# Mutating a nanobody against an ABC transporter-related protein

A phenylalanine sits in a loop just past a pair of aspartates, putting an aromatic ring close to negative charge. That site belongs to the target, an ABC transporter-related protein from Chlorobiaceae.

Target sequence: MNCITLKDLHFSYPGTINVFSGLDMQIKDGEKAGITGTNGAGKSTLFLLLMGLLKPQCGTISLWNQSMKTEQDFKQARLKTGFLFQDPDDQLFCPSVEEDIAFALLNRGVRKDEALRKVDAICDRFAIGHLRKRVPFHLSWGQKRLVSLAGILITQPELLLLDEPTAGADERVVSTIVEYLGSYGGTVIISSHDRDFLAATCSSHYHLQESRFESVH

Starting nanobody (VHH): DVQLVESGGGLVQPGGSLRLSCAASGRTISDDSMGWFRQAPGKAREFVVAINAFGGTRDAVSLEGRFTISRDNAKNTVYLQINSLRPEDTAVYYCASIVGLGSVGSSSAEYYQYWGQGTLVTVSS

Here is the predicted structure of the unmutated complex.
């Protein structure tokens, strides 16, 4: 069963060169897929298309074998998806770390006391409980990365899209991410130039270049 | 369908202030993240400031806090307050939105789905 299927996908930004001209792609449920490619190959654009934040000129996007035809289709898919942005400052806006991590649960109507218990659990898992009252802006890049990851994982998504998750992170932060992903049962797609990280976390490896998405052996 | 319309641009003197408006139609923006970008002649479009659905804001560090975004969901409108105007602030200013990810405020233009046509701000030298 496929988590993601792209057929003949075409996309360009207004006034620019085509990013994708007939991209085909399949990812199975539970697959841990690593994607490499040069800068400008469209790795971040791919994630934005999968989130429904960009609309292709033509071709089809299917998630969990359901064609994504309307904004409502994507809205439902996003409830099951966690997206880690390349720049953690894009995702961290609250006065405290605790509030940022709880954010998605509170927006879904989870009671505050229950949301805070779930924050406790994920903070323990990432060893970031000491950061809970800190202002996110003042954190190191690696700390921001873990906080962002905690905030997207707290809703227990079925699909993770991780855009350069180790960028700016030290070895301890990277090891924490590797350890978590080793126990994660859902589908993961990681865009990264860090080949050692991809080798440690992913079982399938792909190269994205010139609108081609191809296995790497 | 979704339309963002900027207004309030014009010619201003250095050191002055200006307030831009972005009126949205075809969609209620209360759950959206909104941003302002600008493009000077011959330059790439650059991030100015963003506001998420819950009032959190982020600005470009290089603009030294001179640019403030606010939103009025009842009027379906976003504002940009520009203070201490300089000749290098001369640009077309664009309002943009991220639909469906209201907790996010990005400096990356590629994340924004809808864009206005822009309003010109000219600061005399």
């Amino acid at each position: 069963m496929n988590c993601i299927t792209l057929k003949d996908l075409h996309f360009s930004y207004p006034g620019t060169i085509n990013v994708f001209s007939g991209l085909d792609m399949q990812i199975k449920d539970g697959e841990k897929a690593g994607i490499t490619g040069t800068n400008g190959a469209g790795k971040s654009t791919l994630f934005l298309l999968l989130m429904g934040l960009l609309k292709p000129q033509c071709g089809t996007i299917s998630l969990w074998n359901q064609s994504m035809k309307t904004e409502q289709d994507f809205k439902q898919a996003r409830l099951k998806t966690g997206f880690l942005f390349q720049d953690p400052d894009d995702q961290l806006f609250c006065p405290s770390v605790e509030e940022d991590i709880a954010f998605a649960l509170l927006n879904r109507g989870v009671r505050k006391d229950e949301a805070l218990r779930k924050v406790d659990a994920i903070c323990d898992r990432f060893a970031i409980g000491h950061l809970r009252k800190r202002v996110p802006f003042h954190l190191s890049w690696g700390q921001k990365r873990l906080v962002s990851l905690a905030g997207i994982l707290i809703t227990q998504p079925e699909l993770l899209l991780l855009d350069e998750p180790t960028a700016g992170a030290d070895e301890r932060v990277v090891s924490t991410i590797v350890e978590y992903l080793g126990s994660y049962g859902g589908t993961v797609i990681i865009s990264s130039h860090d080949r050692d990280f991809l080798a440690a976390t992913c079982s399938s490896h792909y190269h994205l270049q010139e609108s081609r998405f191809e296995s790497v052996h | 369908d979704v339309q963002l319309v900027e207004s309030g641009g014009g010619l201003v003197q250095p050191g002055g202030s200006l307030r831009l408006s972005c009126a949205a139609s075809g969609r209620t923006i209360s759950d959206d993240s909104m941003g302002w970008f600008r493009q000077a002649p011959g330059k790439a479009r650059e991030f100015v400031v963003a506001i998420n659905a819950f009032g959190g804001t982020r600005d470009a560090v290089s603009l030294e806090g001179r640019f403030t975004i606010s939103r009025d969901n009842a009027k379906n409108t976003v504002y940009l307050q520009i203070n201490s105007l300089r000749p290098e602030d001369t640009a077309v200013y664009y309002c943009a939105s991220i639909v469906g990810l209201g907790s996010v405020g990005s400096s990356s233009a590629e994340y924004y789905q809808y864009w206005g046509q822009g309003t010109l701000v000219t600061v005399s030298s």

All structures and outcomes here were computed from models of the interface, and none was measured. Numbering runs sequentially along each chain rather than following an antibody scheme. Mutations are always in the binder, and each candidate was built on, and compared with, the best design so far.

## 1. Asn52Tyr and Ser107Tyr

The starting design had no reliable pose, so neither Asn52 in CDR2 nor Ser107 in CDR3 had assignable contacts. With two tyrosines replacing these small polar residues, predicted binding weakened. The pose remained uncertain, and the start was kept.

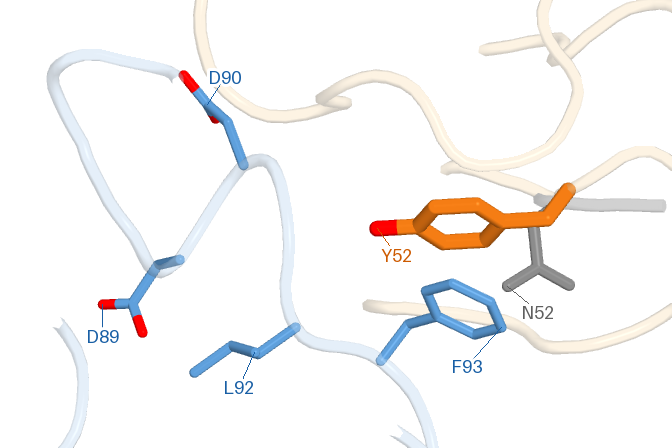
Asn52Tyr with target Asp89, Asp90, Leu92 and Phe93, showing the old side chain in gray, the new one in orange and target residues in blue. Only one of the repeated predictions is pictured each time, with dashes for its possible hydrogen bonds; the text follows the consensus of the predictions, so the two can differ.

## 2. Val99Tyr and Ser106Lys

These mutations added a ring and a positive charge to CDR3, where the old residues' partners were unknown. The models suggested this binder may well hold the target less avidly. No dependable pose emerged to explain why.

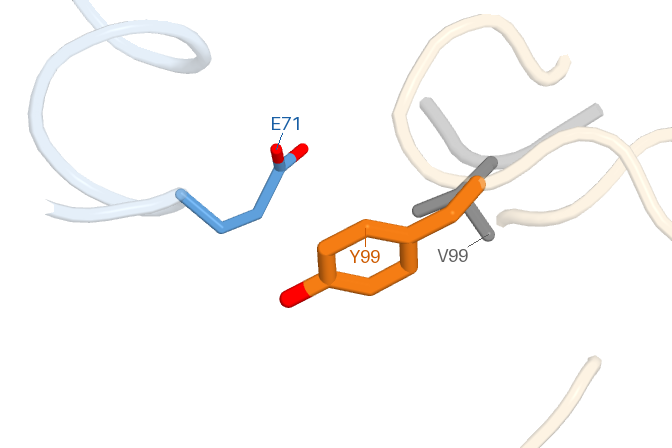
Val99Tyr with target Glu71.

## 3. Phe54Tyr and Ser103Trp

Phe54 in CDR2 gained a hydroxyl and Ser103 in CDR3 became a bulky aromatic, again with no known contacts to lose. I'd call the pair about neutral for predicted binding. Placement was still unresolved, and the start stayed.

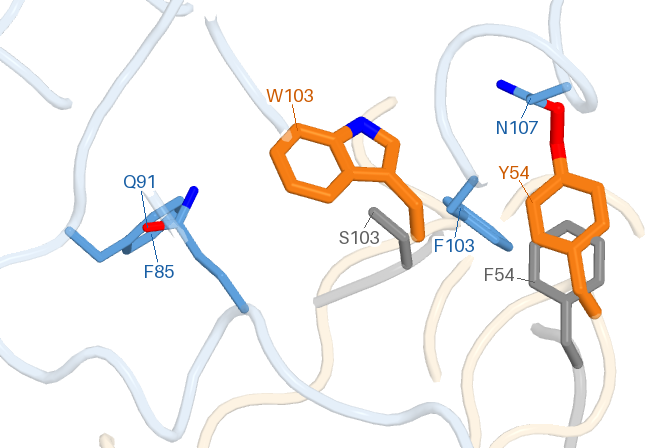
Phe54Tyr and Ser103Trp with target Phe85, Gln91, Phe103 and Asn107.

## 4. Arg58Gly and Leu101Thr

This candidate removed a charge from CDR2 and a greasy side chain from CDR3, neither yet placed against the target. Swapped into the best design so far, the mutations impaired modelled binding. Without a credible pose, the cause stayed open.

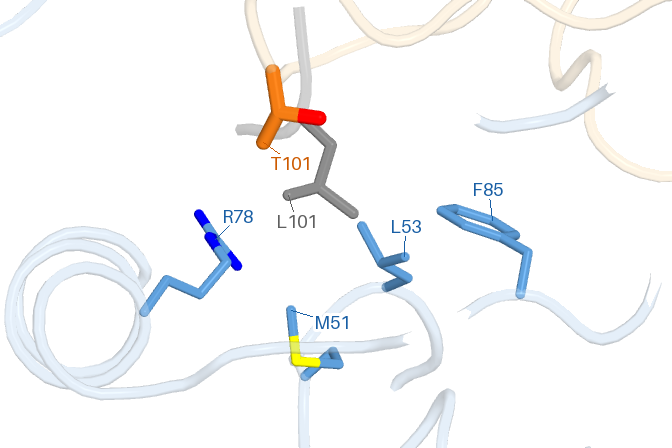
Leu101Thr with target Met51, Leu53, Arg78 and Phe85.

## 5. Asn52Asp and Ser103Pro

Neither old residue had established partners; the replacements made CDR2 more acidic and constrained the CDR3 backbone. Bottom line on the pair: poorer predicted binding. The models again failed to settle on a pose.

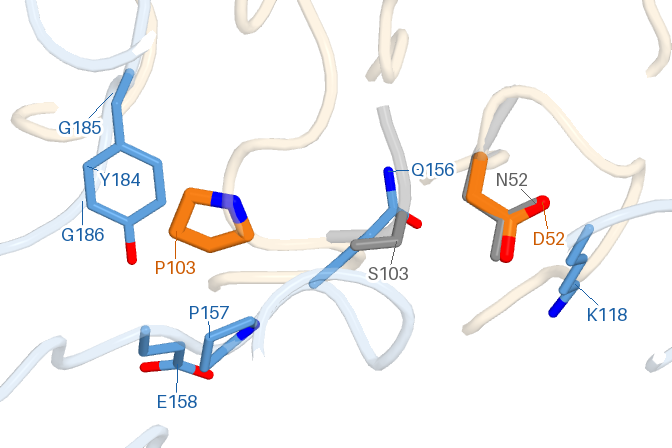
Ser103Pro and Asn52Asp, with the old binder laid onto the new pose, beside target Lys118, Gln156, Pro157, Glu158 and Tyr184.

## 6. Arg27His and Leu101Gly

Arg27 in CDR1 became histidine and Leu101 lost its side chain, both from positions with undefined contacts. With these mutations, computed binding weakened. The docking was too uncertain to suggest a reason.

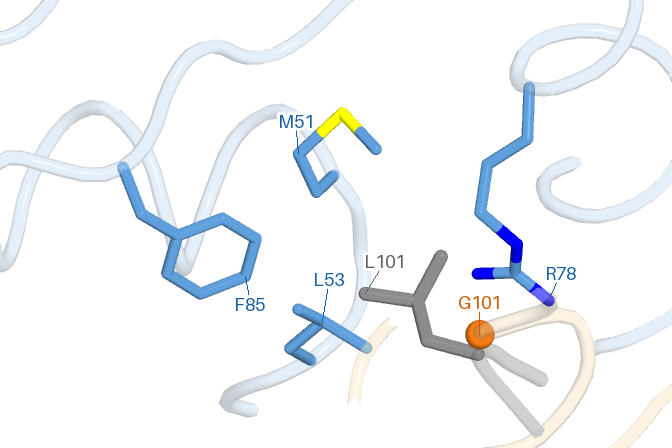
Leu101Gly with target Met51, Leu53, Arg78 and Phe85.

## 7. Arg58Tyr and Ser103Gln

Arg58 traded its charge for a ring and Ser103 became a longer polar residue, their original partners still unknown. This binder was predicted to hold the target less avidly. It too lacked a trustworthy pose, so the start remained the best design so far.

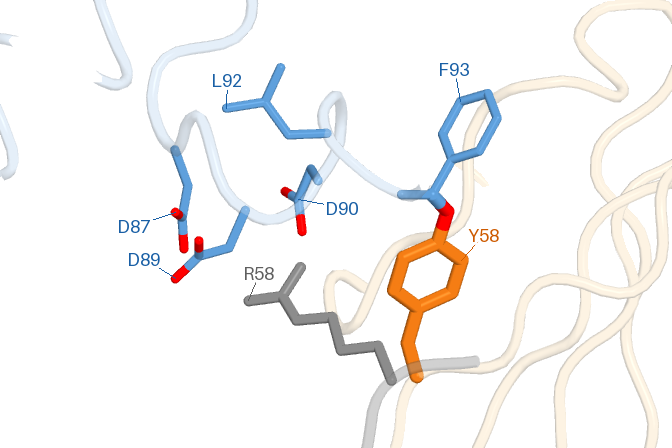
Arg58Tyr with target Asp87, Asp89, Asp90, Leu92 and Phe93.

## 8. Gly105Ile

Gly105 was a flexible point in CDR3 with no assignable contacts. I'd call Gly105Ile a big winner for predicted binding, and it was carried forward.

The binder now had a credible pose. Ile105 packed against target Phe93 and made a backbone-to-backbone hydrogen bond with target Asp90. Glycine can form that bond too, so isoleucine probably helped by restricting the loop's shape and offering a hydrophobic surface to the ring.

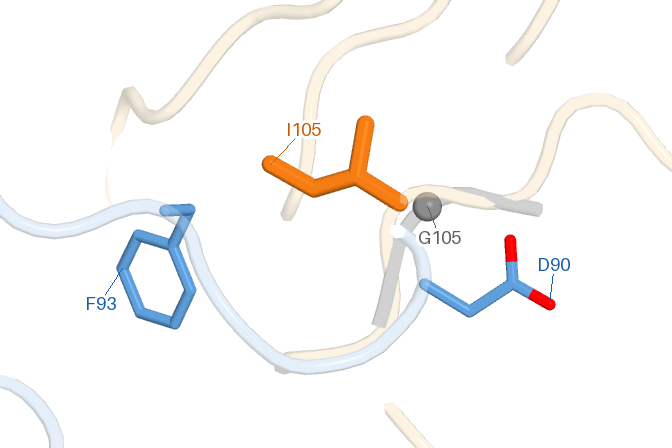
Gly105Ile with target Asp90 and Phe93.

## 9. Gly56Ala and Gln113Ala

Gly56 in CDR2 only grazed target Phe93. Gln113 in CDR3 lay against target Leu53 and hydrogen-bonded to the backbone of target Gly52 and Leu53. Swapped into the best design so far, the two alanines greatly boosted modelled binding, and both were kept.

Ala56 packed on Phe93, while Ala113 merely brushed target Leu53 and Leu54. The new methyl may have filled a gap, or removing glutamine may have let CDR3 settle more comfortably. Neither mutation was tested alone, so the credit cannot be divided.

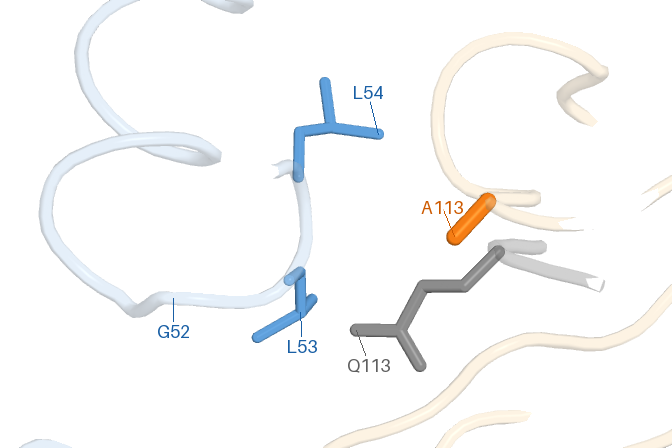
Gln113Ala with target Gly52, Leu53 and Leu54.

## 10. Ser103Phe

Binder Ser103 rested against target Phe93 and the helical target residue Phe103. Bottom line on Ser103Phe: predicted binding was essentially unaffected, so serine stayed.

The ring kept both contacts and also reached target Phe85 and Gln91. There was apparently room for it, but the extra packing brought no net gain.

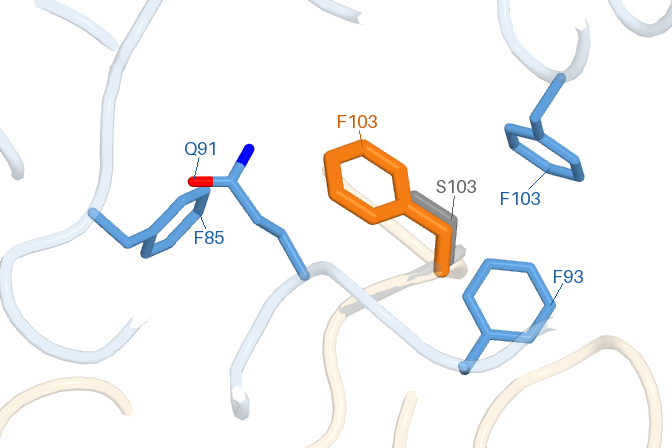
Binder Ser103Phe with target Phe85, Gln91, Phe93 and Phe103.

## 11. Phe54Tyr and Ser106Ile

Phe54 packed against target Phe93, Phe103 and Asn107, while Ser106 touched and hydrogen-bonded to target Asp90. With this pair, predicted binding weakened.

Tyr54 retained the aromatic contacts and hydrogen-bonded to Asn107. Ile106 packed on target Phe85 and Asp90 but had no hydroxyl to offer. Binder Tyr111 also lost its hydrogen bond to Asp90, Arg58 its salt bridge to target Asp87, and Leu101 its contact with target Arg78. I suspect crowding a carboxylate with a greasy group was costly, though the tyrosine may have contributed.

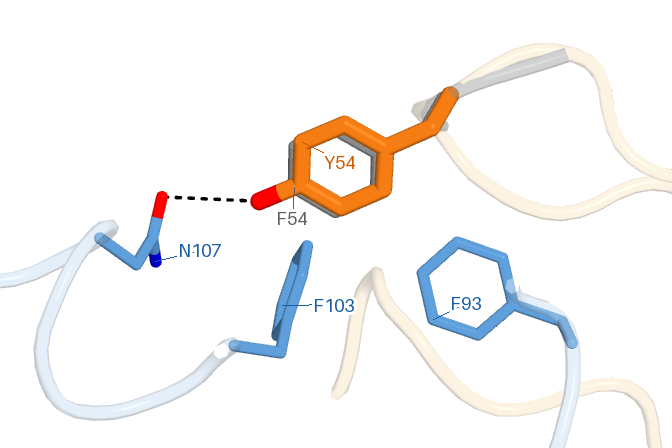
Phe54Tyr with target Phe93, Phe103 and Asn107.

## 12. Arg58Asp and Ser107Met

Arg58 formed salt bridges with target Asp87 and Asp90 and leaned on target Asp89; Ser107 hardly reached Asp90. The models indicated this binder may well hold the target far less avidly.

The pose became unreliable. Repulsion between Asp58 and the acidic patch is the likeliest explanation, although methionine's effect was not isolated.

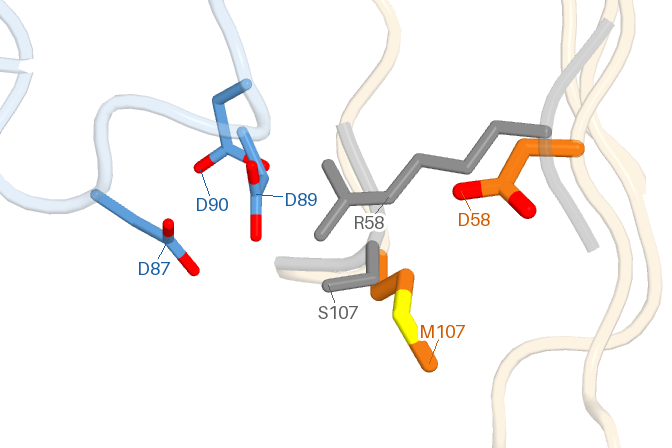
Arg58Asp and Ser107Met with target Asp87, Asp89 and Asp90.

## 13. Leu101Ile and Ser107Lys

Leu101 packed against target Leu53, Arg78 and Phe85, and Ser107 skimmed target Asp90. I'd call this pair a winner for predicted binding, and both mutations were carried forward.

Ile101 kept Leu53 and Arg78 but left Phe85, while binder Val99 gained packing on Leu53. Lys107 still scarcely touched Asp90. Binder Arg58 exchanged its salt bridges for a hydrogen bond to the backbone of target Leu92. Better seating of CDR3 or longer-range attraction from lysine could account for the gain, but the contacts do not decide it.

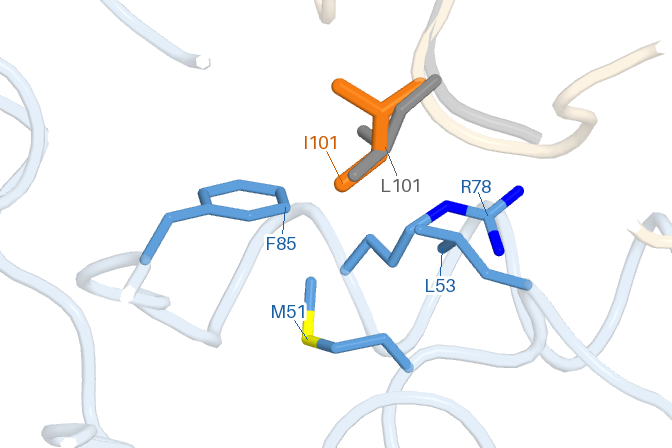
Leu101Ile with target Met51, Leu53, Arg78 and Phe85.

## 14. Ser103Pro

Binder Ser103 still lay against target Phe93 and Phe103. Swapped into the best design so far, proline severely impaired computed binding.

Pro103 touched the same rings, so the contacts do not explain the drop. Since phenylalanine had been tolerated here, proline's restricted backbone or missing amide hydrogen seems a likelier problem than its size.

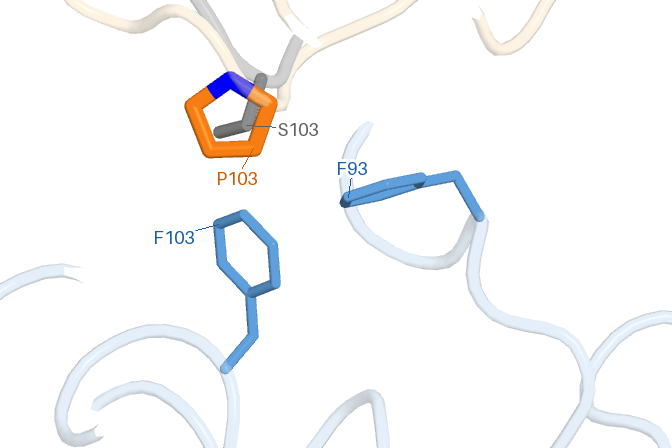
Binder Ser103Pro with target Phe93 and Phe103.

## 15. Arg27Gly and Tyr111Gly

Arg27 had no persistent target contact. Tyr111 in CDR3 packed against target Leu48, Phe85 and Asp90 and hydrogen-bonded to Asp90. Bottom line on the two glycines: much poorer predicted binding.

Gly27 remained out of contact, and Gly111 only brushed target Leu48 and Leu54. Binder Val99 lost its packing on target Leu53, as did Ser106 on Asp90. A new salt bridge from binder Asp1 to target Lys55 did not compensate. Losing tyrosine, whose ring and hydroxyl suited this mixed surface, probably did most of the damage.

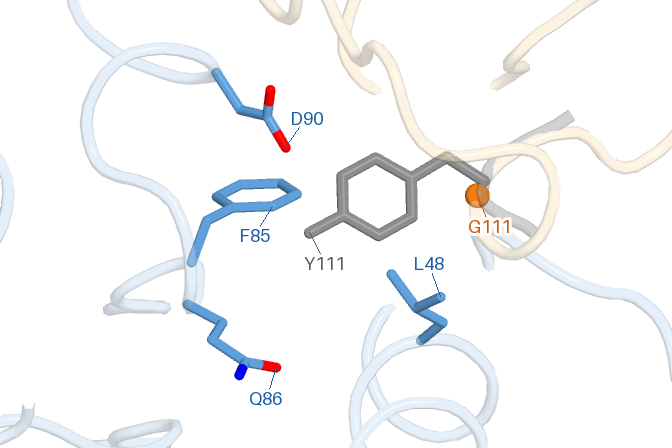
Tyr111Gly with target Leu48, Phe85, Gln86 and Asp90.

## 16. Val99Pro and Ile101Arg

Both old residues packed on target Leu53, and Ile101 also touched target Arg78. With proline and arginine in their places, predicted binding weakened sharply.

No reliable pose survived. Arginine may have been repelled by Arg78, proline may have distorted CDR3, or both.

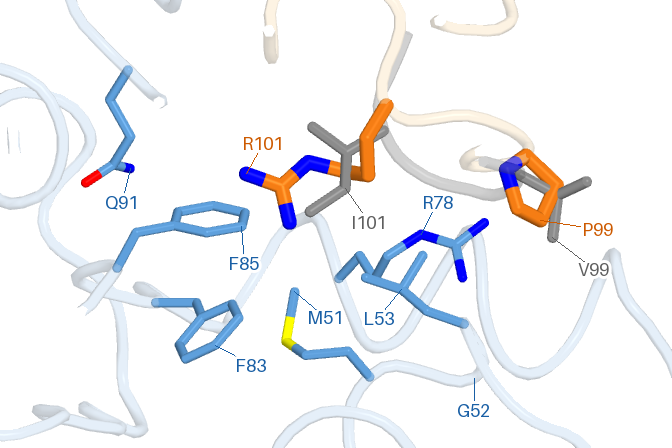
Ile101Arg and Val99Pro with target Met51, Gly52, Leu53, Arg78, Phe83, Phe85 and Gln91.

## The resulting design and what the target wanted

Candidate 13 was the overall best, carrying Gly56Ala, Leu101Ile, Gly105Ile, Ser107Lys and Gln113Ala. It had a confidently modelled interface and far better predicted binding than the start.

Final sequence: DVQLVESGGGLVQPGGSLRLSCAASGRTISDDSMGWFRQAPGKAREFVVAINAFGATRDAVSLEGRFTISRDNAKNTVYLQINSLRPEDTAVYYCASIVGIGSVISKSAEYYAYWGQGTLVTVSS

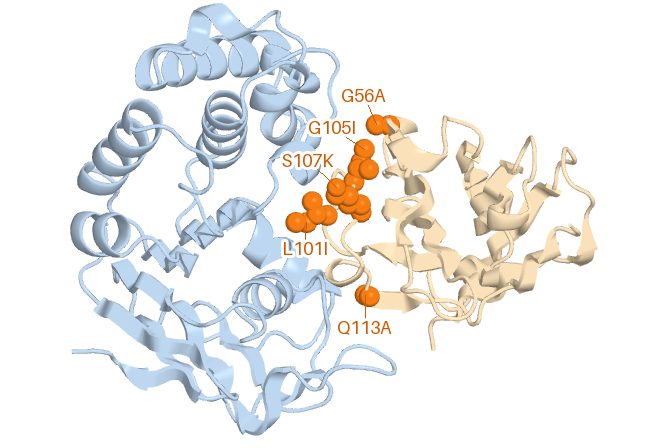
The whole final complex, with the target in pale blue, the binder in pale orange and side chains differing from the start as orange spheres.

The predictions favored hydrophobic packing around a polar center. In CDR2, binder Phe54 covered target Phe93 and Phe103, with small Ala56 also against Phe93. In CDR3, aliphatic Val99 and Ile101 met target Leu53, Val104 met target Phe85, and Glu110 lay against target Tyr13. Isoleucine at binder position 105 gave the only gain traced to a single mutation, although its remaining contact in the final model was the backbone bond to target Asp90.

That aspartate appeared best served by the hydroxyls of binder Ser106 and Tyr111, with the tyrosine also packing on target Leu48 and Phe85. Binder Arg58 suited the acidic region, ending up hydrogen-bonded to the backbone of target Asp89 and Leu92. Binder position 103 accepted serine or phenylalanine, and alanine sufficed at 113.

The predictions argued most clearly against proline at binder position 103. Paired mutations also cautioned against an acid at 58, proline at 99, arginine at 101, a greasy side chain at 106 and removing the ring at 111.